# Designing an antibody Fv against a Uma2 family endonuclease

The target is a Uma2 family endonuclease from Clostridium perfringens, and the sequence here may be one domain of it. The site spans its N-terminal loop, a short helix, and nearby strands and loops.

Target sequence: MGVPDAKIYTLDEYNKLRESSKDLYEFIDGEIIKLWSPSTMHQTVALNLGMELKKYFSKSKCKVMLAPYDVFLSKDDIKTDVVIPDISVMCDKSGFDDKRYKGVPTLIGV

Starting Fv sequence: VH: EVQLVQSGAEVKKPGESLKISCKGSGYDFSISYIGWVRQMPGKGLEWMGVINPYSSGTRYSPSFQGQVTISADKSISTAYLQWSSLKASDTAMYYCARIQFVRSGSRYYYDMDVWGKGTTVTVSS VL: QSVLTQPPSASGTPGQRVTISCSGSSSNSDGYTVYWYQQLPGTAPKLFIYRNNNRASGVPDRFSGSKSGTSASLAISGLRSEDEADYYCAALHNRDPTTVFGTGTKVTVL

The predicted pose of the binder on its target:
Amino acid sequence: MGVPDAKIYTLDEYNKLRESSKDLYEFIDGEIIKLWSPSTMHQTVALNLGMELKKYFSKSKCKVMLAPYDVFLSKDDIKTDVVIPDISVMCDKSGFDDKRYKGVPTLIGV
Amino acid sequence: EVQLVQSGAEVKKPGESLKISCKGSGYDFSISYIGWVRQMPGKGLEWMGVINPYSSGTRYSPSFQGQVTISADKSISTAYLQWSSLKASDTAMYYCARIQFVRSGSRYYYDMDVWGKGTTVTVSS
Amino acid sequence: QSVLTQPPSASGTPGQRVTISCSGSSSNSDGYTVYWYQQLPGTAPKLFIYRNNNRASGVPDRFSGSKSGTSASLAISGLRSEDEADYYCAALHNRDPTTVFGTGTKVTVL
């Protein structure tokens, strides 16, 4: 990201922010990024796309998730990005825990 | 409830030093930037520079590089604009503004969304 | 250093449409995003239009923004006496938090 003089935040600092705020934030390359609220049109498109994906995957083990749902893009603990996609599909169920997904989704849409 | 509260008006003589402040509240001060903007009497808005309060890293407009110092103390949610030796030409209104890094859809933006009410600085002999 | 050029003034009678140009922006691919600020006499600037064409909260729908190439425009439809103010465009770089202001336009309601 093009922040010329910024220092990298830690995942712990990001997690503390998420615990103390009602706003949604992503964590990418050590930077904290606020998510803007979706418009009526974005909500409509996301729902419609989610319906079509749910139909497509209806007979599979894959799960379709809508925002807000945190995705921790890390198979190792050294470097973790946290994204909140508008829509995601997870076919590897081992990544689910009670509040989030840890791993790389099969598909994401923003 | 996001607010930027700026310090009160200042009347100074040429050659004196000055440090004015901008205190943020209602949000996490350390994850946003603070920009400083000058408005000379009857004139337009001029970007002076920006600070990341977390790192204290700064970027100055070429017109203001070496003329002022921008700093921050994140422990008290406050940014500062400072002169070591004021000139009469520094007479102006000085605003601070919050800049947020945001994502909307697939695009990233810097939004300058909240402004302080300004600090009037008058420098006269 | 760059500057965005605006007409120094614009005027109209109540109910008319007034358009303010802002030129000098770079391309959107790696460039800047345009914002518009209203400054009433004796007050701080207030965000009216963000990210080229979105109205800020509480801003009447008679205000609209657009951007095409390196040129942007603010339009006020149905001009009212309370719209008499100075209007500034600003460009913020999409990759770092630097700002370029327009020269400002004084809108007068006749």
């Amino acid at each position: 990201m093009g922040v010329p003089d910024a220092k990298i935040y830690t995942l712990d600092e990001y997690n503390k922010l998420r615990e103390s705020s009602k706003d949604l934030y992503e964590f990418i390359d050590g930077e904290i990024i606020k998510l803007w609220s979706p418009s009526t049109m974005h909500q409509t498109v996301a729902l419609n796309l989610g319906m079509e994906l749910k139909k497509y995957f209806s007979k599979s083990k894959c799960k379709v998730m809508l925002a807000p749902y945190d995705v921790f893009l890390s198979k190792d603990d050294i470097k973790t990005d946290v994204v909140i996609p508008d829509i995601s599909v997870m076919c590897d169920k081992s990544g689910f825990d009670d509040k989030r997904y840890k791993g790389v989704p099969t598909l994401i849409g923003v | 409830e996001v607010q930027l509260v700026q310090s009160g008006a200042e009347v100074k003589k040429p050659g004196e030093s000055l440090k004015i402040s901008c205190k943020g509240s209602g949000y996490d001060f350390s994850i946003s930037y603070i920009g400083w903007v000058r408005q000379m009497p009857g004139k337009g808005l001029e970007w002076m520079g920006v600070i990341n309060p977390y790192s204290s890293g700064t970027r100055y407009s070429p017109s203001f590089q070496g003329q002022v110092t921008i700093s921050a103390d994140k422990s008290i949610s406050t940014a500062y604009l400072q002169w070591s030796s004021l000139k009469a030409s520094d007479t102006a209104m000085y605003y601070c503004a919050r800049i947020q890094f945001v994502r909307s859809g697939s695009r990233y933006y810097y939004d300058m969304d909240v402004w302080g009410k300004g600090t009037t600085v008058t420098v006269s002999s | 250093q760059s500057v965005l050029t605006q007409p120094p003034s614009a005027s109209g009678t109540p109910g008319q449409r007034v358009t303010i140009s802002c030129s000098g922006s770079s391309s959107n691919s790696d460039g800047y995003t345009v914002y518009w600020y209203q400054q009433l006499p004796g007050t701080a600037p207030k965000l009216f239009i963000y990210r080229n064409n979105n109205r800020a909260s509480g801003v009447p729908d008679r205000f609209s923004g657009s951007k095409s190439g390196t040129s942007a425009s603010l339009a006020i439809s149905g001009l009212r006496s309370e719209d008499e103010a100075d209007y500034y465009c600003a460009a913020l770089h999409n990759r770092d938090p630097t700002t370029v202001f327009g020269t400002g336009t004084k809108v007068t309601v006749l």

Residues are numbered sequentially along each chain, not by an antibody scheme. All structures and changes in binding come from computation rather than measurement. Each variant is made from, and compared with, the current lead, initially the starting design.

## The target's N-terminal loop and the Fv's rim

What does heavy-chain G57A do together with light-chain Y50F/R51Q?

Result: The combination is predicted to be tolerated, and the lead is unchanged. In CDR-H2, Ala57 reaches target Pro4 and Asp5, where glycine had no steady contact. Light-chain Phe50 lies against target Trp36 as tyrosine did, while Gln51 gives up arginine's contact with that ring. These changes may be minor or may offset one another.

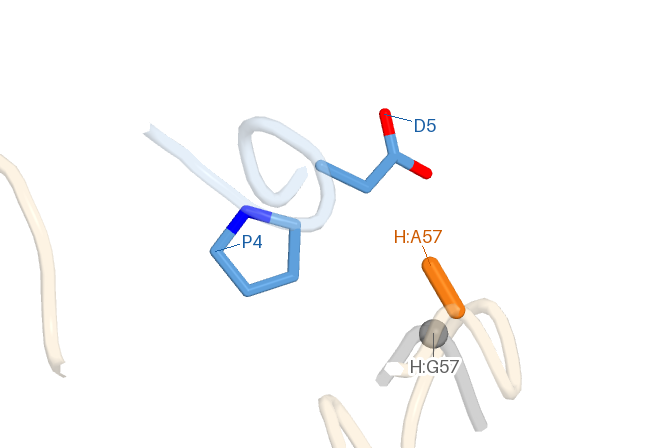
Heavy-chain G57A beside target Pro4 and Asp5, with the old side chain gray, the new one orange and target residues blue. Each close-up shows one of several predicted models, with close polar atoms joined by dashes; a bond that most other predictions lack is treated as absent in the text.

How does heavy-chain I31L, in CDR-H1, fare?

Result: This variant is less likely to bind, by the model, and is dropped. Ile31 nestles against target Tyr9, Leu17 and Tyr25, whereas the leucine variant cannot be placed reliably. The residues are equally large and similarly hydrophobic, so isoleucine's shape probably matters.

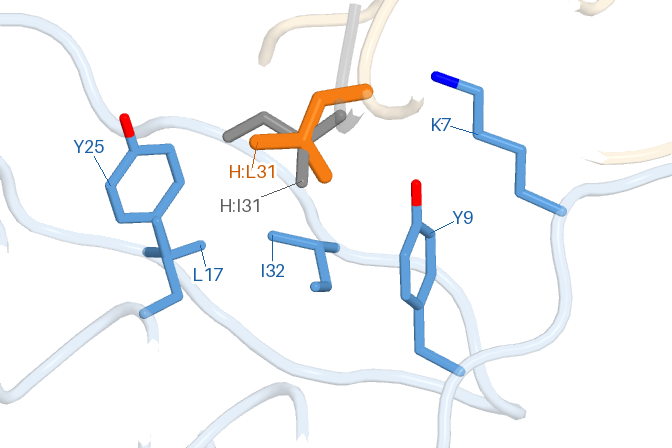
Heavy-chain I31L with target Tyr9, Leu17, Tyr25 and Ile32.

What follows from heavy-chain Y54W/G57Y in CDR-H2?

Result: The pair is predicted to impair binding and is not kept. Heavy-chain Tyr54 rests on target Tyr9 and Glu13 and hydrogen-bonds to the glutamate. Tryptophan lacks that hydroxyl, and tyrosine at 57 adds a ring where there was no side chain. Either could be responsible, and the modelled complex is too uncertain to tell.

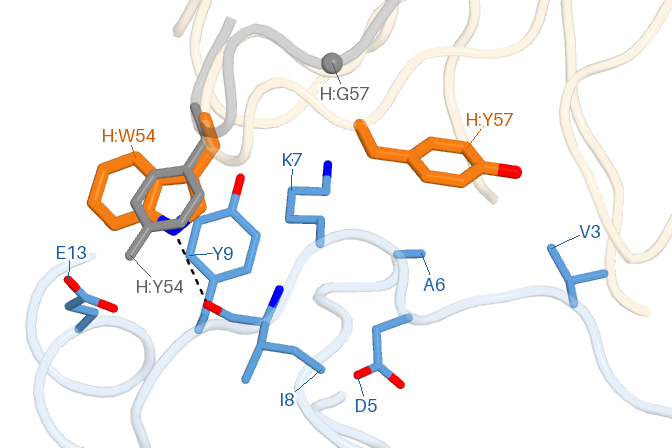
Heavy-chain Y54W/G57Y with target Asp5, Lys7, Tyr9 and Glu13.

What is the effect of heavy-chain R59V, also in CDR-H2?

Result: Predicted binding is about the same, so the lead stays. Arginine touches target Pro4, and valine spreads over Gly2, Val3 and Pro4, although heavy-chain Arg103 loses its packing against target Glu26. A positive charge seems unnecessary at position 59.

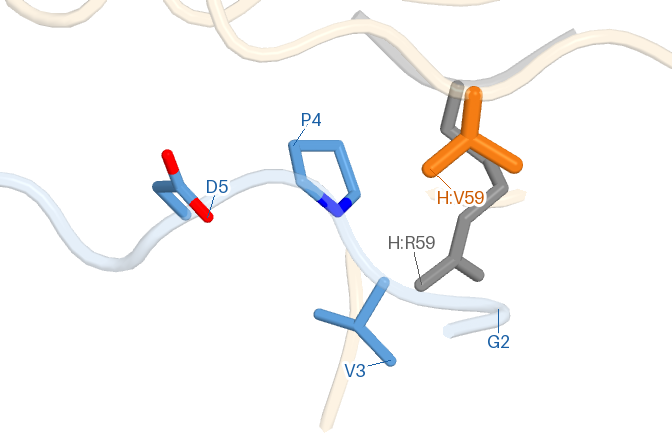
Heavy-chain R59V beside target Gly2, Val3, Pro4 and Asp5.

## CDR-H3 and the target's strands

What happens with heavy-chain R103H?

Result: The substitution is predicted to be damaging and is rejected. Heavy-chain Arg103 forms a salt bridge with target Glu26, packs against Leu35 and hydrogen-bonds to the Ile84 backbone, while its own backbone pairs with Lys34 and Trp36. Histidine yields no dependable binding position. Shorter and mostly uncharged, it probably cannot replace arginine's reach and charge.

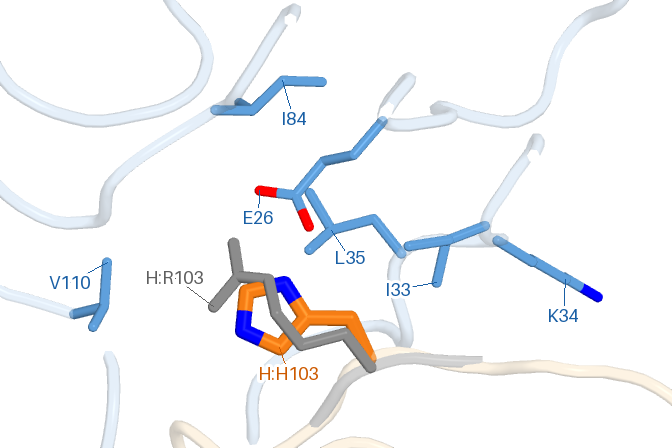
Heavy-chain R103H with target Glu26, Lys34, Leu35 and Ile84.

How does heavy-chain Y108E perform with light-chain R95G?

Result: By the model, the variant is less likely to bind, and it is set aside. Heavy-chain Tyr108 covers target Ile33, while light-chain Arg95 in CDR-L3 only grazes target Val3. The new complex is poorly defined. Putting a carboxylate against isoleucine is a plausible cost, but the glycine may contribute too.

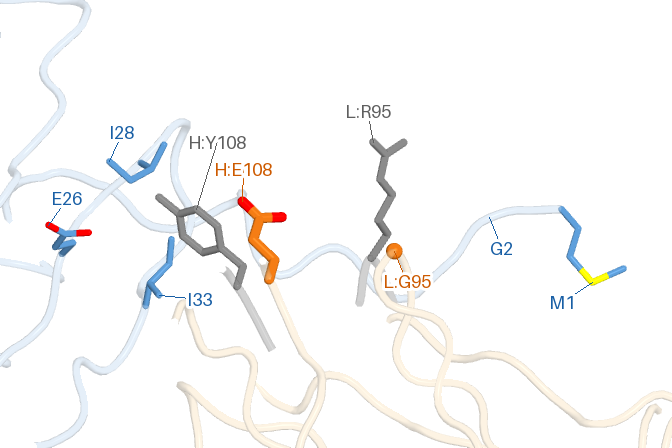
Heavy-chain Y108E and light-chain R95G with target Met1, Gly2, Ile28 and Ile33.

## Around target Tyr9

What does heavy-chain S30W do in CDR-H1?

Result: It is predicted to improve binding greatly and becomes the current lead. Serine offered only a backbone hydrogen bond to target Tyr9. Tryptophan keeps that bond and lays its ring against target Tyr9, Glu13, Leu17 and Ile32. The gain belongs to this substitution alone and probably comes from burying a largely hydrophobic patch between loop, helix and strand.

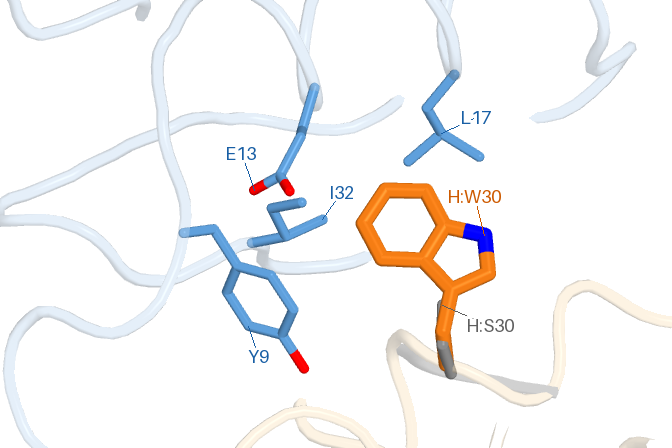
Heavy-chain S30W with target Tyr9, Glu13, Leu17 and Ile32.

What comes of heavy-chain N52R/F101N?

Result: The pair is predicted to be advantageous, and both substitutions enter the lead. In CDR-H2, Asn52 hydrogen-bonded to target Tyr9; Arg52 packs against that ring and forms salt bridges with target Asp5 and Glu31. In CDR-H3, Asn101 preserves phenylalanine's contact with target Ile33 and its backbone bond to Lys34. Heavy-chain Tyr54 also gains a bond to the target Ile8 backbone, though heavy-chain Lys74 now approaches the like-charged target Lys7. Charge pairing is an attractive explanation, but neither substitution is tested alone.

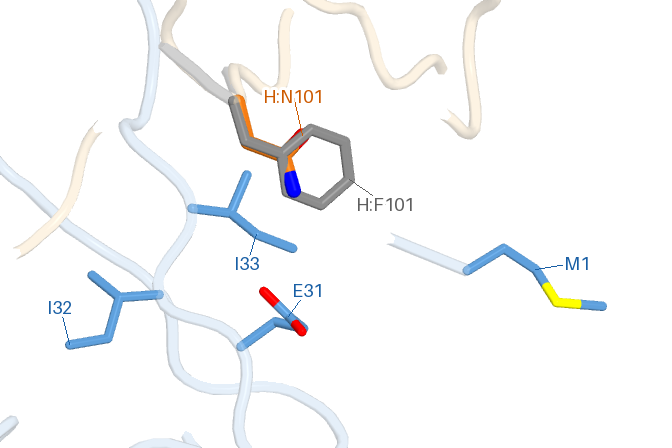
Heavy-chain F101N with target Glu31, Ile32 and Ile33.

How does heavy-chain R52F/Y108H compare?

Result: This variant is far less likely to bind, by the model, and is discarded. Heavy-chain Phe52 touches target Lys7 and Tyr9 but cannot form arginine's salt bridges, and neighboring Tyr54 and Ser55 lose hydrogen bonds to target Ile8 and Asp5. Heavy-chain His108 retains target Ile33 but loses Ile28, which tyrosine reaches in the lead. Lost charge pairing and reduced hydrophobic cover may both count.

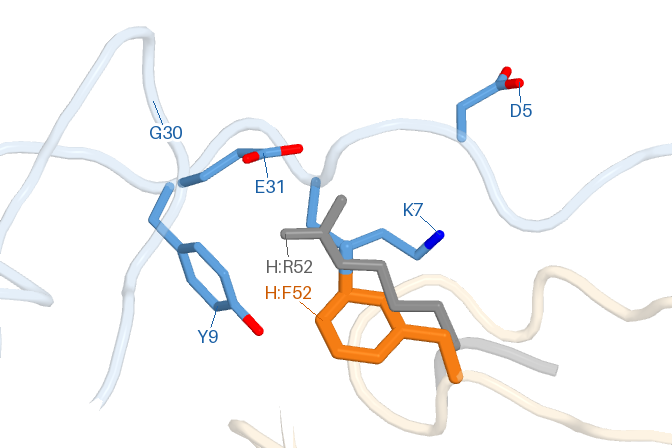
Heavy-chain R52F with target Asp5, Lys7, Tyr9 and Glu31.

## Across the heavy-chain loops

What is the outcome of heavy-chain G57S/S104A/Y108F?

Result: Together they are predicted to improve binding, and all three are carried forward. Heavy-chain Ser57 settles against target Asp5, which glycine only brushed. In CDR-H3, Ala104 keeps serine's contact with target Trp36, and Phe108 keeps tyrosine's with Ile28 and Ile33. Removing hydroxyls beside hydrophobic side chains may help, but the contacts change little and single out no cause.

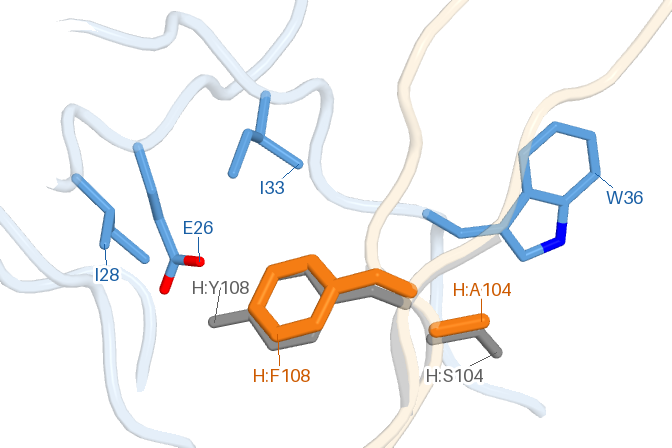
Heavy-chain S104A/Y108F with target Ile28, Ile33 and Trp36.

What happens when heavy-chain Y33D joins light-chain R51F?

Result: The model predicts severe damage to binding, and the lead stands. Heavy-chain Tyr33 in CDR-H1 lightly touched target Val3 and Glu31; aspartate makes no lasting contact. Light-chain Phe51 loses target Trp36, and heavy-chain Arg52 loses its salt bridge to target Asp5. The earlier R51Q variant lost the same Trp36 contact without predicted harm, so suspicion falls on adding negative charge near an acidic patch, though this is not isolated.

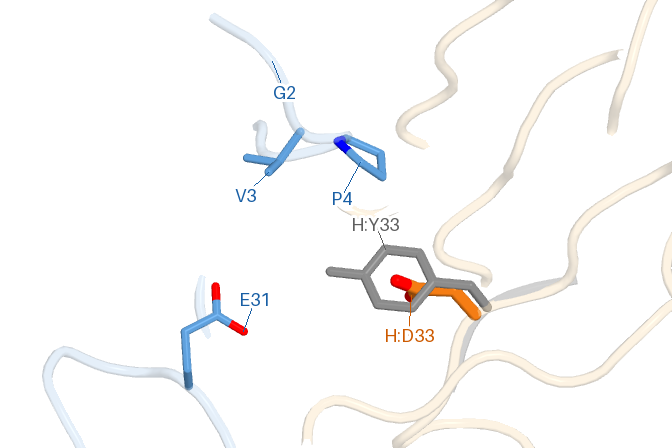
Heavy-chain Y33D with target Val3, Pro4 and Glu31.

What does heavy-chain D28E change in CDR-H1?

Result: It is predicted to be tolerated but is not adopted. Aspartate and glutamate both lean on target Leu17, and the extra length appears to add nothing useful there.

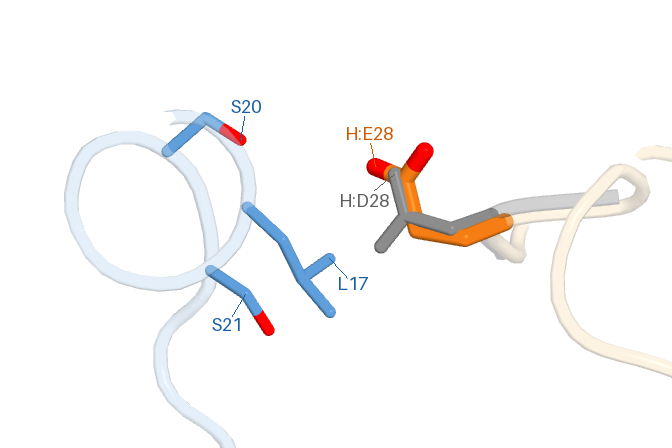
Heavy-chain D28E beside target Leu17, Ser20 and Ser21.

How does heavy-chain I31Y/R59S/N101T fare?

Result: The combination is predicted to impair binding sharply and is rejected. Heavy-chain Tyr31 gains a hydrogen bond to the target Glu13 backbone but loses isoleucine's contact with Tyr25, and adjacent Trp30 loses target Ile32. Heavy-chain Ser59 skims target Val3, where arginine no longer held a contact, and Thr101 reproduces asparagine's contacts. As with I31L, a poor fit at 31 is plausible, although the other substitutions could share the cost.

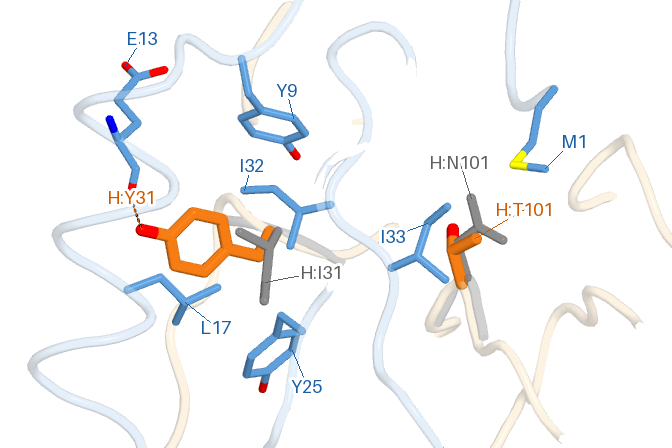
Heavy-chain I31Y/N101T with target Tyr9, Glu13, Leu17, Tyr25, Ile32 and Ile33.

What results from heavy-chain D28R/S57D/N101Q?

Result: The model makes this variant less likely to bind, so it is dropped. Heavy-chain Arg28 keeps target Leu17 and adds hydrogen bonds to Ser20, while Gln101 behaves like asparagine. Heavy-chain Asp57 loses serine's contact with target Asp5, the salt bridge from heavy-chain Arg52 to Asp5 disappears, and heavy-chain Ile31 leaves target Tyr9. Repulsion between the aspartates may outweigh the new bonds.

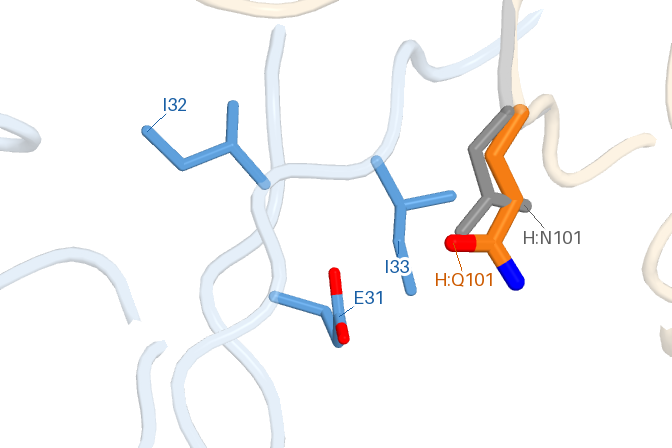
Heavy-chain N101Q with target Glu31, Ile32 and Ile33.

## Around target Glu26 and Trp36

What is the effect of heavy-chain R59S/R103S?

Result: The pair is predicted to be damaging and is not retained. Heavy-chain Ser103 keeps the backbone pairing and hydrogen-bonds to target Glu26, but the salt bridge and the contacts with Leu35 and Ile84 are gone. Heavy-chain Ser59 only glances off target Gly2 and Pro4, while nearby Tyr54 and Ser57 lose target Ile8 and Asp5. A short neutral residue at 103 probably falls short, though R59S may also matter.

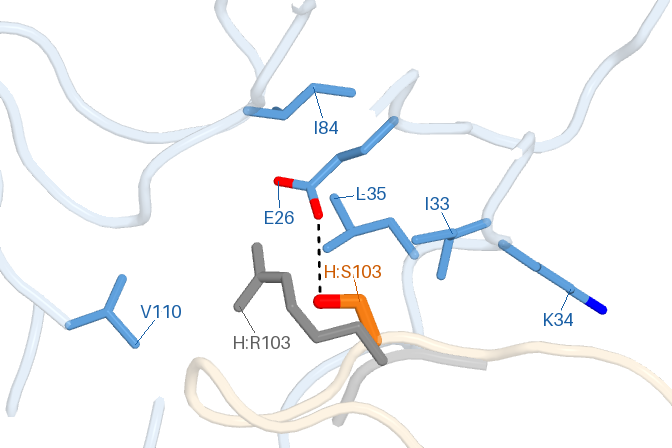
Heavy-chain R103S with target Glu26, Lys34, Leu35 and Ile84.

What does heavy-chain V102D do in CDR-H3?

Result: A large loss of binding is predicted, and the lead is kept. Heavy-chain Val102 rests against target Trp36, between residues whose backbones pair with the target. With aspartate, the model finds no convincing arrangement. Burying a charge is costly, and aspartate favors strand geometry less than valine does; either could explain the loss.

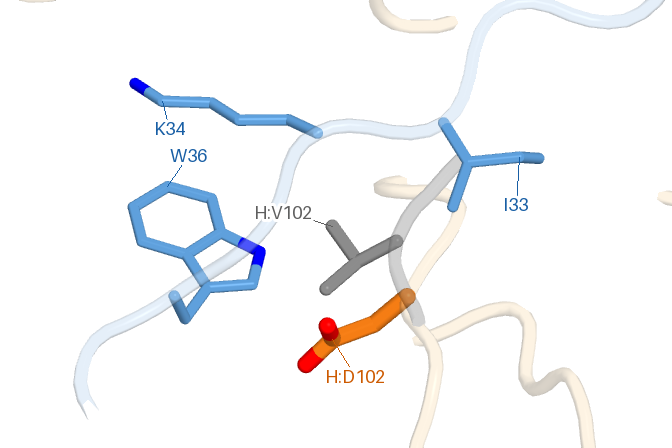
Heavy-chain V102D with target Ile33, Lys34 and Trp36.

How does heavy-chain R103N perform with light-chain Y50N?

Result: By the model, this variant is much less likely to bind, and it is rejected. Heavy-chain Asn103 retains the backbone pairing and target Leu35, but has only a hydrogen bond to Glu26 in place of the salt bridge, and no bond to Ile84. In the light-chain framework, Asn50 loses tyrosine's contact with target Trp36. Losing the charge and losing the ring may both contribute.

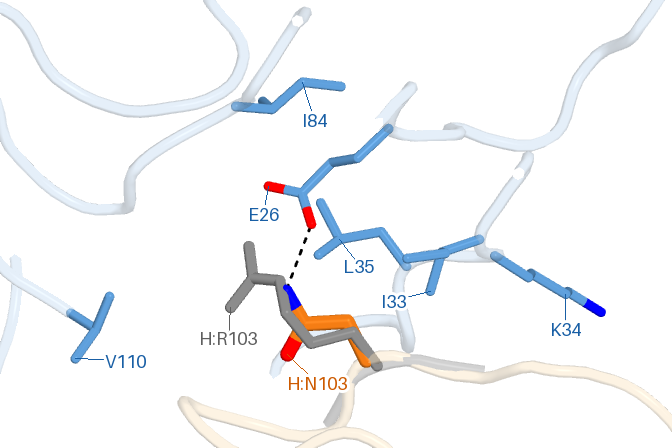
Heavy-chain R103N with target Glu26, Lys34, Leu35 and Ile84.

## The whole interface

The best design carries heavy-chain S30W/N52R/G57S/F101N/S104A/Y108F and the original light chain. It is predicted to be far more likely to bind than the start, with moderate confidence in the modelled interface.

Final Fv sequence: VH: EVQLVQSGAEVKKPGESLKISCKGSGYDFWISYIGWVRQMPGKGLEWMGVIRPYSSSTRYSPSFQGQVTISADKSISTAYLQWSSLKASDTAMYYCARIQNVRAGSRFYYDMDVWGKGTTVTVSS VL: QSVLTQPPSASGTPGQRVTISCSGSSSNSDGYTVYWYQQLPGTAPKLFIYRNNNRASGVPDRFSGSKSGTSASLAISGLRSEDEADYYCAALHNRDPTTVFGTGTKVTVL

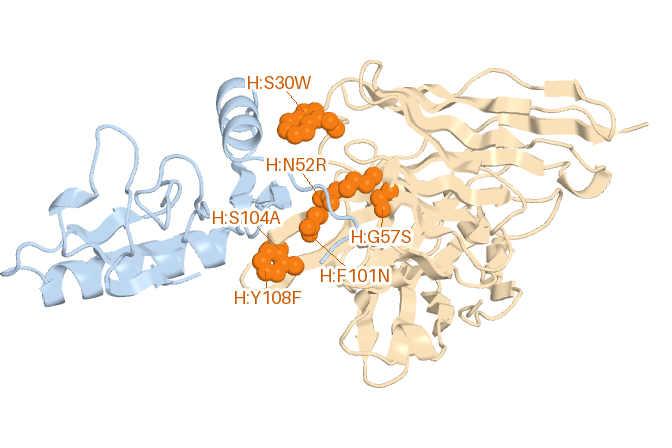
The final complex, with the target pale blue, the binder pale orange and side chains that differ from the start as orange spheres.

What does this target want from a binder?

The predictions favor tryptophan at heavy-chain 30 and isoleucine at 31, covering target Tyr9, Leu17 and Ile32. They favor a long, positive side chain at heavy-chain 103, facing target Glu26, within a CDR-H3 whose backbone pairs with target Lys34 and Trp36. Hydrophobic valine is preferred to aspartate at heavy-chain 102.

With less certainty, because the substitutions come in groups, the predictions favor heavy-chain Arg52 between target Asp5 and Glu31, Tyr54 bonding to target Glu13, a small neutral residue at 57, and Phe108 over target Ile28 and Ile33. Heavy-chain Ala104 and an aromatic ring at light-chain 50 suit target Trp36. Heavy-chain 28 and 59 allow some variation.

The predictions argue against reshaping heavy-chain Ile31, replacing either heavy-chain Arg52 or Arg103, and placing acidic residues near target Asp5 and Glu31 or against Ile33 and Trp36.